# Side-chain swaps in a minibinder against a Bacillota epimerase

The target is a putative N-acetylmannosamine-6-phosphate 2-epimerase from Bacillota.

Target sequence: MKRDQLRRGVIVSCQAVEGDPFYGSELMATMALAAEIGGAVGLRINSAPDIVSVKKKVSLPVIGILKRHYANSLAYITPTIVEVEEVINAGADIVCIDGTGSIKPDGKTTEQFIQTIKARFDVPVMADVATAEEGVAAWRAGADLLATTLAGYEHYLQNPQNYDPADNFRDPDYEIVRELAHQVSIPVLAEGRFWTPEQIIHAMELGAYSVVVGSAITRPQLITQRMARAVDDFLQGSEQVC

Starting binder sequence: SRLSPEEVVERAVEAIKKGDREGLAEFLRAFGLDLSEYSVESLQRVVVRILIDGRYDIVAAAARRQ

Here is the predicted structure of the unmutated complex.
Amino acid sequence: MKRDQLRRGVIVSCQAVEGDPFYGSELMATMALAAEIGGAVGLRINSAPDIVSVKKKVSLPVIGILKRHYANSLAYITPTIVEVEEVINAGADIVCIDGTGSIKPDGKTTEQFIQTIKARFDVPVMADVATAEEGVAAWRAGADLLATTLAGYEHYLQNPQNYDPADNFRDPDYEIVRELAHQVSIPVLAEGRFWTPEQIIHAMELGAYSVVVGSAITRPQLITQRMARAVDDFLQGSEQVC
Amino acid sequence: SRLSPEEVVERAVEAIKKGDREGLAEFLRAFGLDLSEYSVESLQRVVVRILIDGRYDIVAAAARRQ
Repeated sequence: MKRDQLRRGVIVSCQAVEGDPFYGSELMATMALAAEIGGAVGLRINSAPDIVSVKKKVSLPVIGILKRHYANSLAYITPTIVEVEEVINAGADIVCIDGTGSIKPDGKTTEQFIQTIKARFDVPVMADVATAEEGVAAWRAGADLLATTLAGYEHYLQNPQNYDPADNFRDPDYEIVRELAHQVSIPVLAEGRFWTPEQIIHAMELGAYSVVVGSAITRPQLITQRMARAVDDFLQGSEQVC
Repeated sequence: SRLSPEEVVERAVEAIKKGDREGLAEFLRAFGLDLSEYSVESLQRVVVRILIDGRYDIVAAAARRQ
């Protein structure tokens, strides 16, 4: 039911952490209201307090995550049953978890993790993946939805010294969307580096069930940075005539 | 003095490349993270996640308040 409301639209990811100008659960709920007024079909929200506040202010479906760092695992997005319980208890309509091939902090494989969630809770499970192979495996393990959230970044987590900040400005990974949409029978949400309506439509043409947009809507300081950088580049090009 | 977001990213990338524990820890303190028990490799990964999420502007803002 709630996942059917996500069909063919824009899902807005409202996330802030301490130090962010818009940090605070009431500010995230207000951001979610703005997304609802703008025609979003759903929301992606991090942390129990933010989920509670958003659920009080808007009626859209909420995809809940809880980002938590563990020293012994690459898994970060809702990586264990502990985070899953917190997200569900906060009122998330869908719980989203790390669906990569990484062993979870408690020693579970992704298959074991998904199976444990599905056996214990009556909530749809979304898996964040970096590759089509991970998506197929998560689907076979019982995931109800997939998101391409981690595509294009997993190799940096394996080899941090190679991180190139220019890659944050690359196009979305359309190939993983196309591959998964043709291989699995569950909704595939396209997520990561979406900035323009044209990019959103392209992902939907490739078979995305919906598209998740974060920074391009909900982080005005980054939106401003992109505009300011474009002006700086224009001025530098104009000054280099000689 | 005051660091631009670009300068914050450059310093973070340098700390990652060198395995500079103190530089990585300083970056992470802007987010209230006390990861003193983590290996350098784990600190590098956490900093990369923050950079991928585009949160380096927060570190620049925290430095400005000092």

All structures and binding effects described here were predicted by computation, and none was measured.

## Trial 1: Y56K and D57E

Both swaps fell in the binder's fourth helix. Tyr56 grazed the target's Phe169 and Gln225. Asp57 formed a salt bridge with target Arg219, hydrogen-bonded to Gln221 and rested against Leu222, with the like-charged Asp20 nearby.

The predicted interaction with the target suffered badly, and the starting design remained the incumbent, the best so far. The variant could not be placed reliably on the target. Losing the ring or lengthening the acid may have spoiled the fit.

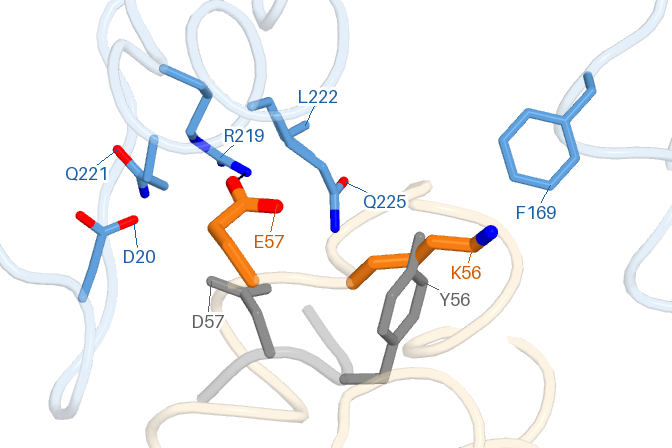
Y56K and D57E near target Asp20, Phe169, Arg219, Gln221, Leu222 and Gln225, with old side chains gray, new ones orange and target residues blue. Only one of the repeated predictions is pictured each time, with dashes for its possible hydrogen bonds; the text counts only contacts that most of the models share.

## Trial 2: E37D

The binder's Glu37 sat in a loop and had no lasting contact with the target.

Introducing E37D kept the predicted affinity about level, and the incumbent stayed. Asp37 made no steady contact either, so shortening the side chain while keeping its charge probably mattered little.

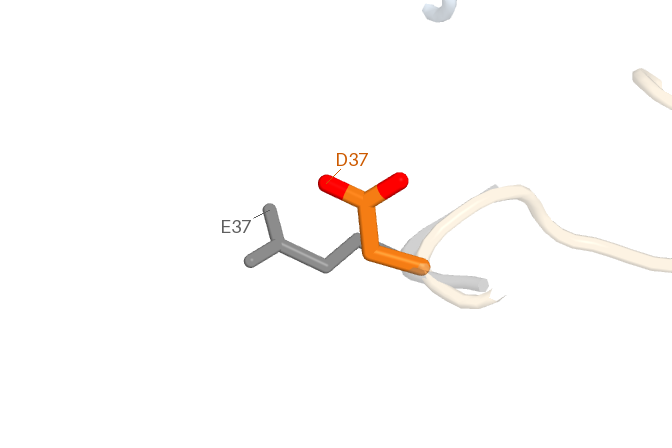
E37D, with no target residue close enough to be drawn.

## Trial 3: E6T, L51Q and I58M

Glu6, in the binder's first helix, paired with target Arg229. Leu51, in the third, lay against target Tyr163 and made a backbone hydrogen bond to Asn168. Ile58, in the fourth, covered target Gly19 and Asp20.

These swaps decreased the computed affinity and were dropped. Gln51 still touched Tyr163 but lacked the backbone bond, while Thr6 and Met58 held no steady contacts. The binder's Arg55 also lost its links to target Gln15 and Asp20. The cost could not be assigned to any one swap.

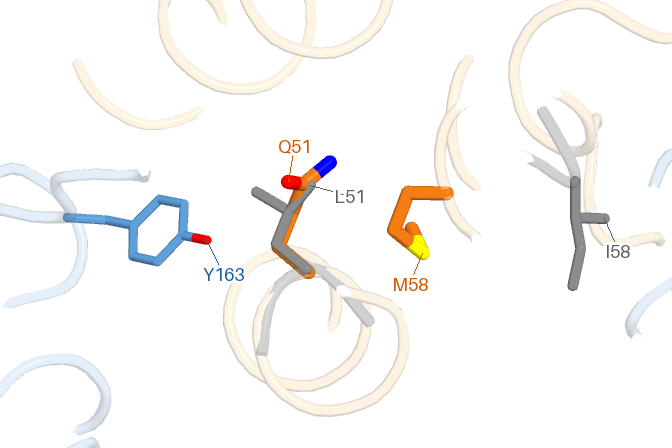
L51Q and I58M with target Tyr163, the old binder superposed on the new pose.

## Trial 4: I58F

This swap changed only the binder's Ile58, which lay over the target loop at Gly19 and Asp20.

With I58F applied, binding was presumably reduced, and the incumbent stood. Phe58 reached further, adding target Val17 and Pro21. However, binder Arg55 lost its salt bridge to Asp20 and came near the target's positive Lys67, and binder Arg49 lost its hydrogen bond to His69. The bulky ring probably gained contact by displacing its neighbors.

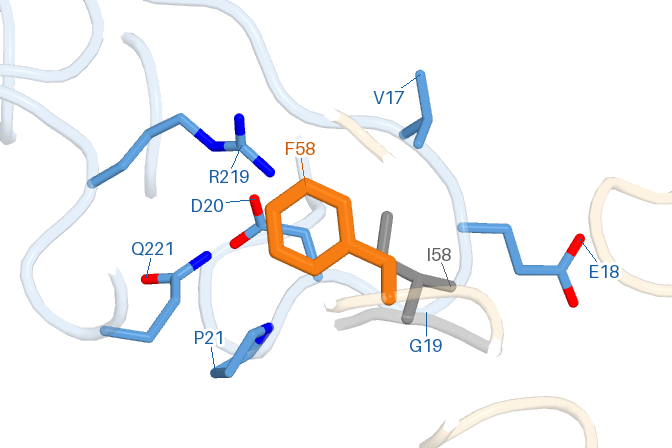
I58F beside target Val17 through Pro21, Arg219 and Gln221.

## Trial 5: R49V

Arg49, in the binder's third helix, hydrogen-bonded to target His69 and the Leu74 backbone. It lay against both residues, as well as Tyr76 and Leu157.

The modelled interaction benefited, and the R49V variant became the incumbent. Val49 touched only His69 and Tyr76, while binder Arg55 gained contact with target Val17. Burying a flexible, charged arginine costs both water contacts and freedom of motion, and its hydrogen bonds may not have repaid that. A compact, nonpolar valine would avoid much of the cost.

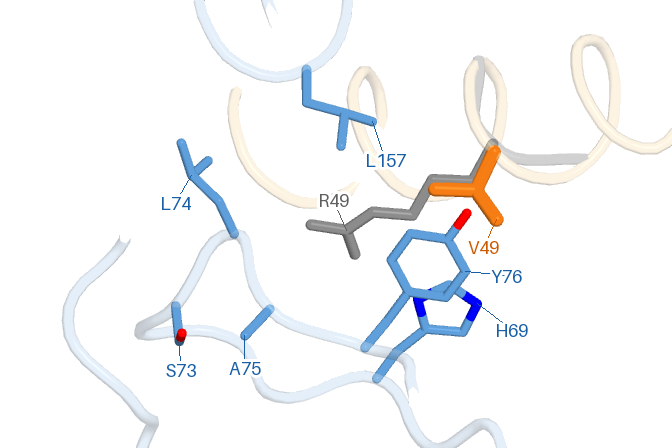
R49V among target His69, Ser73, Leu74, Ala75, Tyr76 and Leu157.

## Trial 6: V13I

Val13, in the binder's first helix, touched target Pro165.

Introducing V13I kept the expected affinity roughly where it was, and the swap was not retained. Ile13 also reached target Tyr163, but binder Tyr56 lost a hydrogen bond to Gln225. The site apparently accepted either branched side chain.

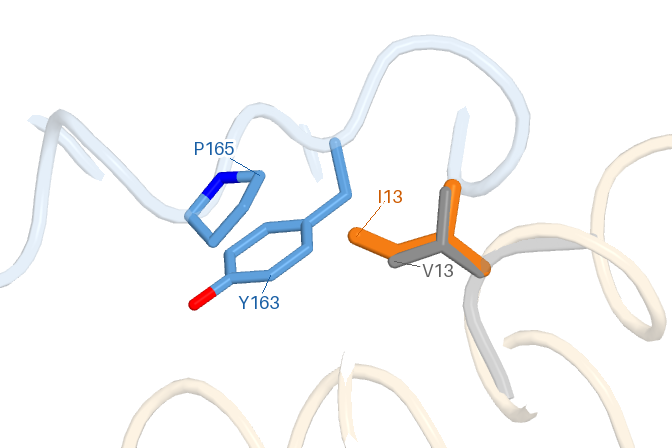
V13I next to target Tyr163 and Pro165.

## Trial 7: S39P and D53E

Ser39, in a binder loop, had no regular partner on the target. Asp53, at the end of the third helix, formed a salt bridge with target Lys67 and a backbone hydrogen bond to Arg219.

The pair increased the predicted affinity, and both swaps entered the incumbent. Pro39 only brushed target Ala71, and Glu53 kept the aspartate's partners, so the contacts did not explain the gain. Proline may have stiffened the loop, or glutamate may have reached Lys67 more comfortably.

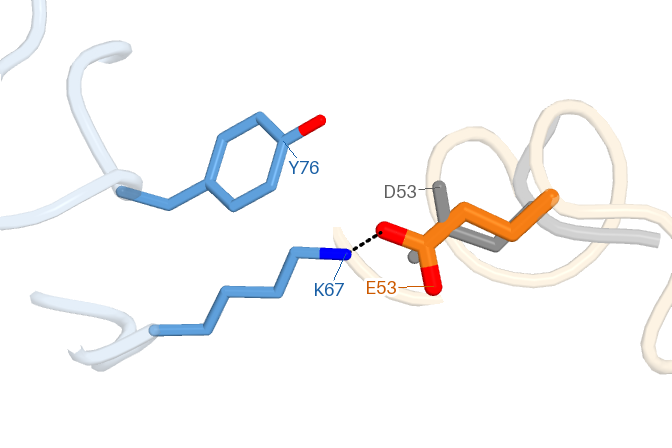
D53E with target Lys67 and Tyr76.

## Trial 8: R45K and R55F

Arg45, in the binder's third helix, hydrogen-bonded to the backbone of target Ala71 and lay along Leu74 and Leu157. Arg55, in the fourth, bonded to the backbone of target Gln15, paired with Asp20, and pressed against Val17 and the like-charged Arg219.

With both swaps applied, binding was presumably weakened, so neither was kept. Lys45 bonded to the Ser73 backbone instead and lost Leu157. Phe55 kept Val17 and Arg219 but could make neither polar link. Lysine offers fewer hydrogen-bond donors and less flat surface than arginine, which may have mattered, though either swap could have been responsible.

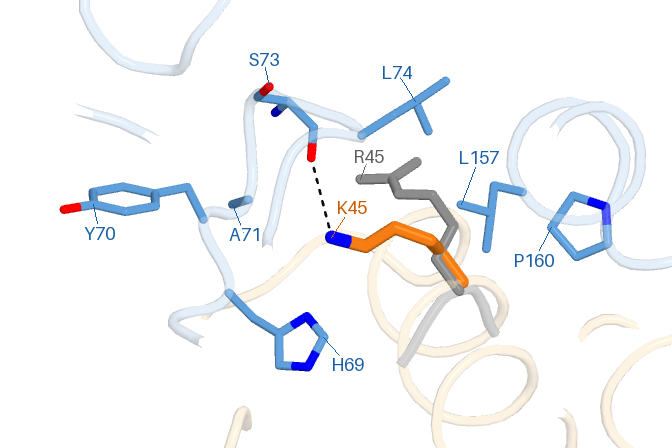
R45K near target His69, Tyr70, Ala71, Ser73, Leu74, Leu157 and Pro160.

## Trial 9: Y38F and R55Y

The binder's loop residue Tyr38 rested on target Tyr70 and Ala71. Arg55 still touched target Gln15, Val17, Asp20 and Arg219.

The predicted interaction was essentially unaffected, and the incumbent stayed. Phe38 added contact with target His69, while Tyr55 lay against Val17 and Arg219 without the arginine's polar links. Relief from the repulsion with Arg219, or the extra contact at 38, may have offset that loss.

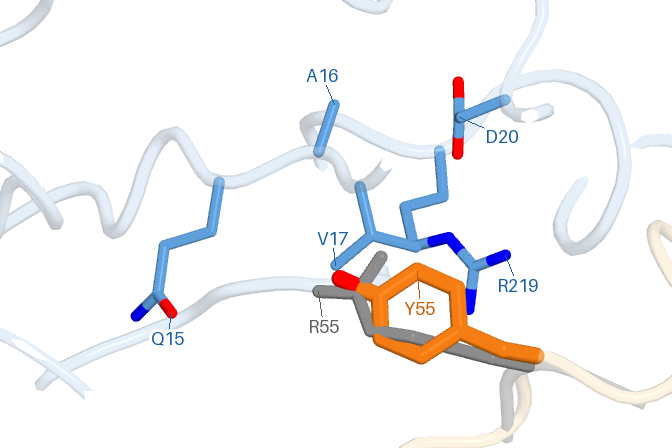
R55Y with target Gln15, Ala16, Val17, Asp20 and Arg219.

## Trial 10: F31Y, Y38D and S42L

Phe31, in the binder's second helix, touched target Val17. Tyr38 lay on target Tyr70 and Ala71, and Ser42, in the third helix, hydrogen-bonded to the Ala71 backbone.

Introducing these swaps sharply lowered the predicted affinity, and they were discarded. No dependable bound structure emerged. Together they added a hydroxyl at a nonpolar contact, traded a ring for a charge and removed a hydrogen-bonding group, any of which could have hurt.

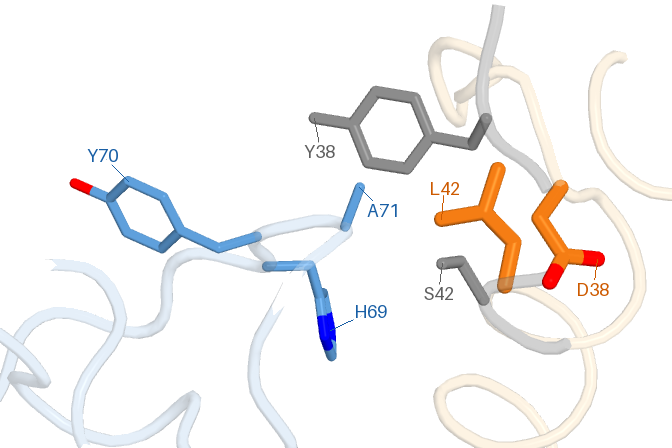
Y38D and S42L near target His69, Tyr70 and Ala71, the variant superposed on the earlier design's pose.

## Trial 11: I52M

Ile52, in the binder's third helix, sat against target Tyr153 and Tyr163.

I52M left the computed affinity about unchanged and was not carried forward. Met52 touched the same tyrosines, suggesting that a nonpolar side chain of this size suited them whether or not it was branched.

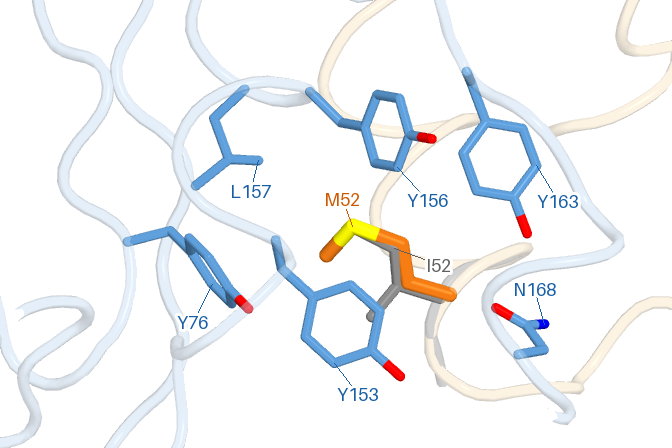
I52M among target Tyr76, Tyr153, Tyr156, Leu157, Tyr163 and Asn168.

## Trial 12: V48F

One helical turn earlier, the binder's Val48 nestled against target Tyr156, Pro160 and Tyr163.

With V48F applied, binding was presumably reduced, and the incumbent held. Phe48 added target Tyr153 and Leu157, but binder Arg45 lost its own contact with Leu157. As in trial 4, a large ring seemed to crowd a site that a smaller residue already fitted.

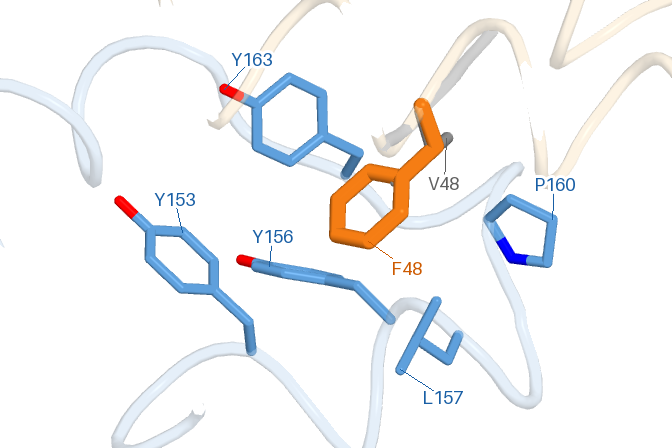
V48F among target Tyr153, Tyr156, Leu157, Pro160 and Tyr163.

## Trial 13: I16P, L51N and R55M

Ile16, in the binder's first helix, touched target Pro160. Leu51 contacted target Tyr163 and Asn168, and Arg55 lay between target Val17 and Arg219, bonding to Gln15 and Asp20.

The modelled interaction suffered severely, and all three swaps were rejected. The complex was too uncertain to interpret. Proline can disrupt a helix, asparagine offers little nonpolar surface and methionine cannot form a salt bridge, so there were several plausible causes.

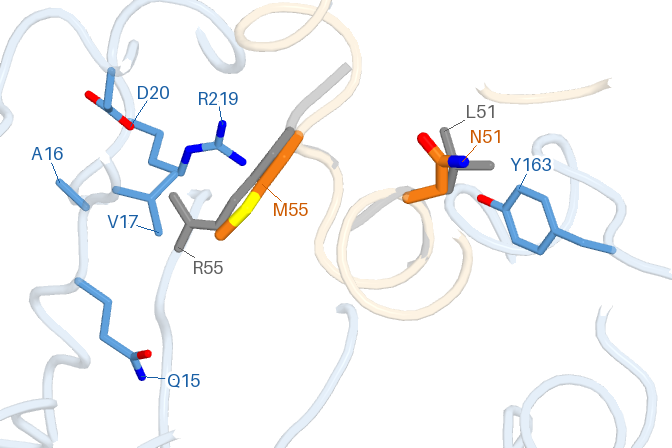
L51N and R55M near target Gln15, Ala16, Val17, Asp20, Tyr163 and Arg219.

## Trial 14: E53R and R55D

These swaps reversed the charges of binder Glu53, which paired with target Lys67, and binder Arg55, which paired with target Asp20.

Introducing them greatly lowered the expected affinity, leaving the incumbent in place. Arg53 lay against target Tyr76 and Leu150, and Asp55 only skimmed Lys67 and Arg219. Both original salt bridges were gone. The binder's net charge was unchanged, so the placement of its charges probably mattered.

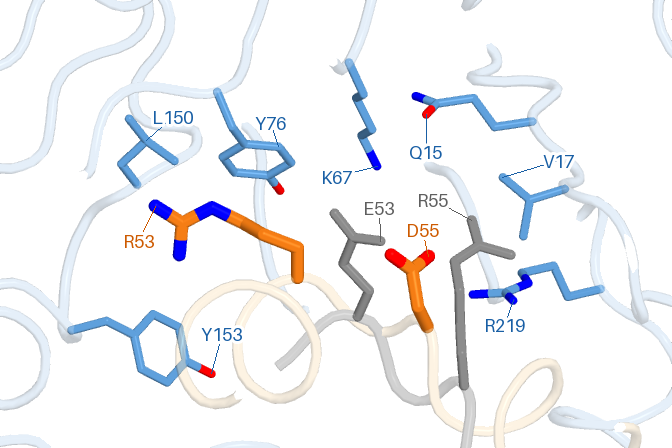
E53R and R55D with target Gln15, Val17, Lys67, Tyr76, Leu150, Tyr153 and Arg219.

## Trial 15: E53M and G54Q

Binder Glu53 paired with target Lys67. Its backbone and that of Gly54, in the turn before the fourth helix, hydrogen-bonded to target Arg219.

The swaps decreased the predicted affinity steeply and were not kept. No trustworthy binding arrangement was found. Methionine removed the partner for Lys67, and glutamine may have been unable to adopt a tight turn open to glycine.

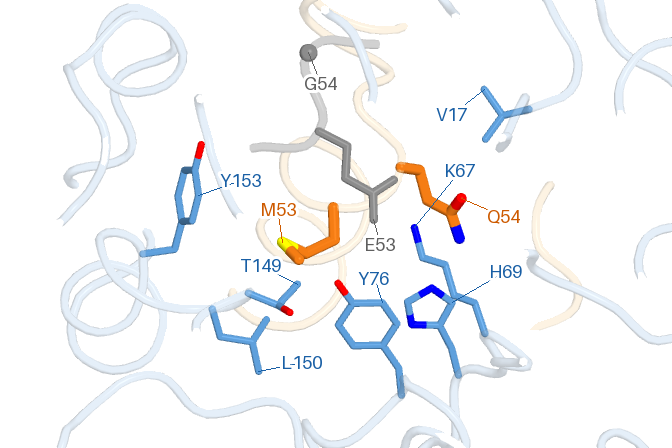
E53M and G54Q near target Val17, Lys67, His69, Tyr76, Thr149, Leu150 and Tyr153.

## Trial 16: F31Y

This swap from trial 10 was now made alone, adding a hydroxyl to the binder ring that touched target Val17.

With F31Y applied, binding was presumably much reduced, and the incumbent stayed. Tyr31 had no steady target contact, and binder Ile58 now touched Val17. The hydroxyl may have found neither room nor a polar partner, shifting the binder. This swap alone could have accounted for trial 10, leaving the effects of Y38D and S42L unknown.

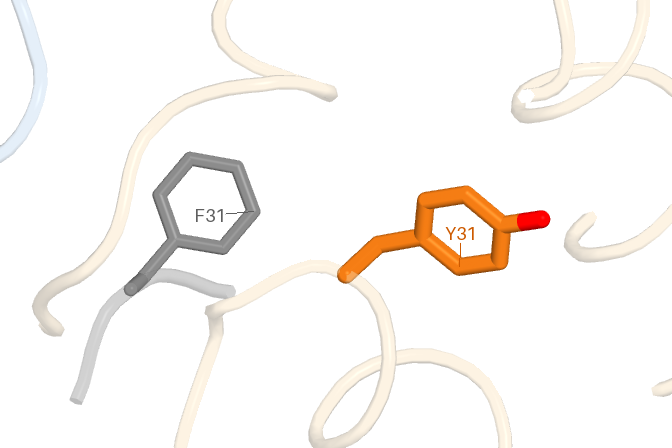
F31Y, with the old binder superposed on the new pose and no target residue close enough to be drawn.

## Trial 17: Y38F, R55Y and I58V

The swaps of trial 9 returned, replacing binder Tyr38 at target Tyr70 and Ala71, and binder Arg55 at target Gln15, Val17, Asp20 and Arg219. They were joined by a shortening of Ile58, over target Gly19 and Asp20.

The predicted interaction benefited, and this variant became the incumbent. Phe38 and Tyr55 made the same contacts as in trial 9, while Val58 added target Val17. Binder Glu53 gained a hydrogen bond to Tyr76, and binder Tyr56 met Leu222. Since the other two swaps had been neutral together, I58V made the difference in this background, perhaps by letting the fourth helix settle closer.

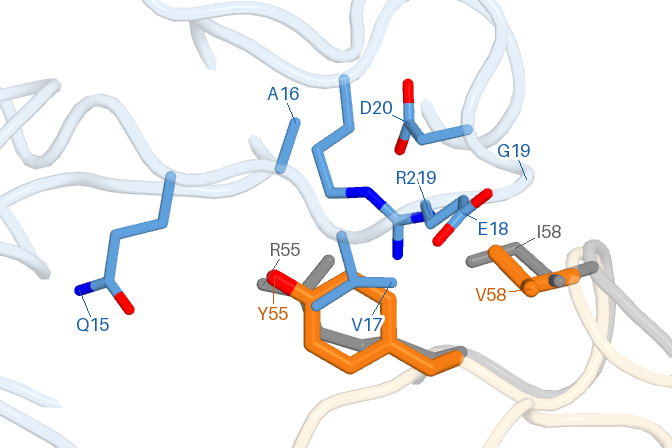
R55Y and I58V beside target Gln15 through Asp20 and Arg219.

## Trial 18: I50Y, D57V and V58L

Ile50, in the binder's third helix, had no persistent target contact. Asp57 bonded to target Arg219 and Gln221 while sitting near Asp20, and Val58 covered target Val17, Gly19 and Asp20.

Introducing these swaps kept the computed affinity about the same, so the incumbent remained. Tyr50 reached Val17, Val57 lay against Gln221 and Leu222, and Leu58 traded Val17 for Gln221. New nonpolar contacts and the removal of a negative charge near Asp20 may have balanced the lost polar bonds.

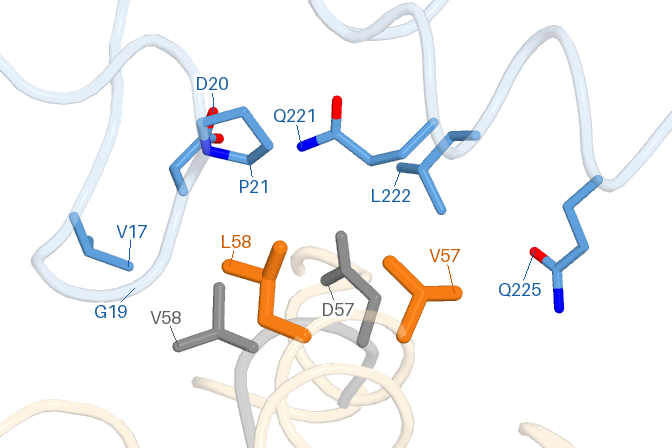
D57V and V58L near target Val17, Gly19, Asp20, Pro21, Gln221, Leu222 and Gln225.

## The final design

The best design came from trial 17 and carried Y38F, S39P, R49V, D53E, R55Y and I58V. It was predicted to bind far better than the starting design, with a confidently modelled interface.

Final binder sequence: SRLSPEEVVERAVEAIKKGDREGLAEFLRAFGLDLSEFPVESLQRVVVVILIEGYYDVVAAAARRQ

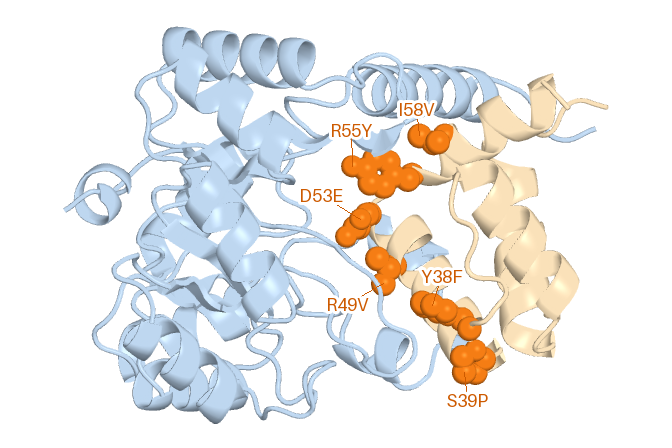
The whole final complex, with the target pale blue, the binder pale orange and the side chains that differ from the start as orange spheres.

## What this target wants from a binder

The predictions favored a third helix with modest nonpolar side chains: valine at 48 against target Tyr156, Pro160 and Tyr163, valine at 49 against His69 and Tyr76, and isoleucine or methionine at 52 against Tyr153 and Tyr163. Binder Val9, Val13 and Ile16 extended this surface over target Pro165 and Pro160.

Around target Val17, they favored phenylalanine at binder position 31 and valine at 58, the latter alongside Tyr55 and Phe38. An aromatic ring at 38, with Pro39, Ser42 and Arg45, met the target loop around Ala71. An acid at 53 facing target Lys67, followed by Gly54, also appeared valuable, although the evidence came from combined swaps. The salt bridges at 55 and 57 could be given up when other changes accompanied them.

The predictions argued against tyrosine at 31, phenylalanine at 48 or 58, and reversing the charges at 53 and 55 together. Polar replacements for Leu51 and proline at 16 were suspect but never tested alone. Overall, side chains that fitted without disturbing their neighbors were favored over those that merely touched more of the target.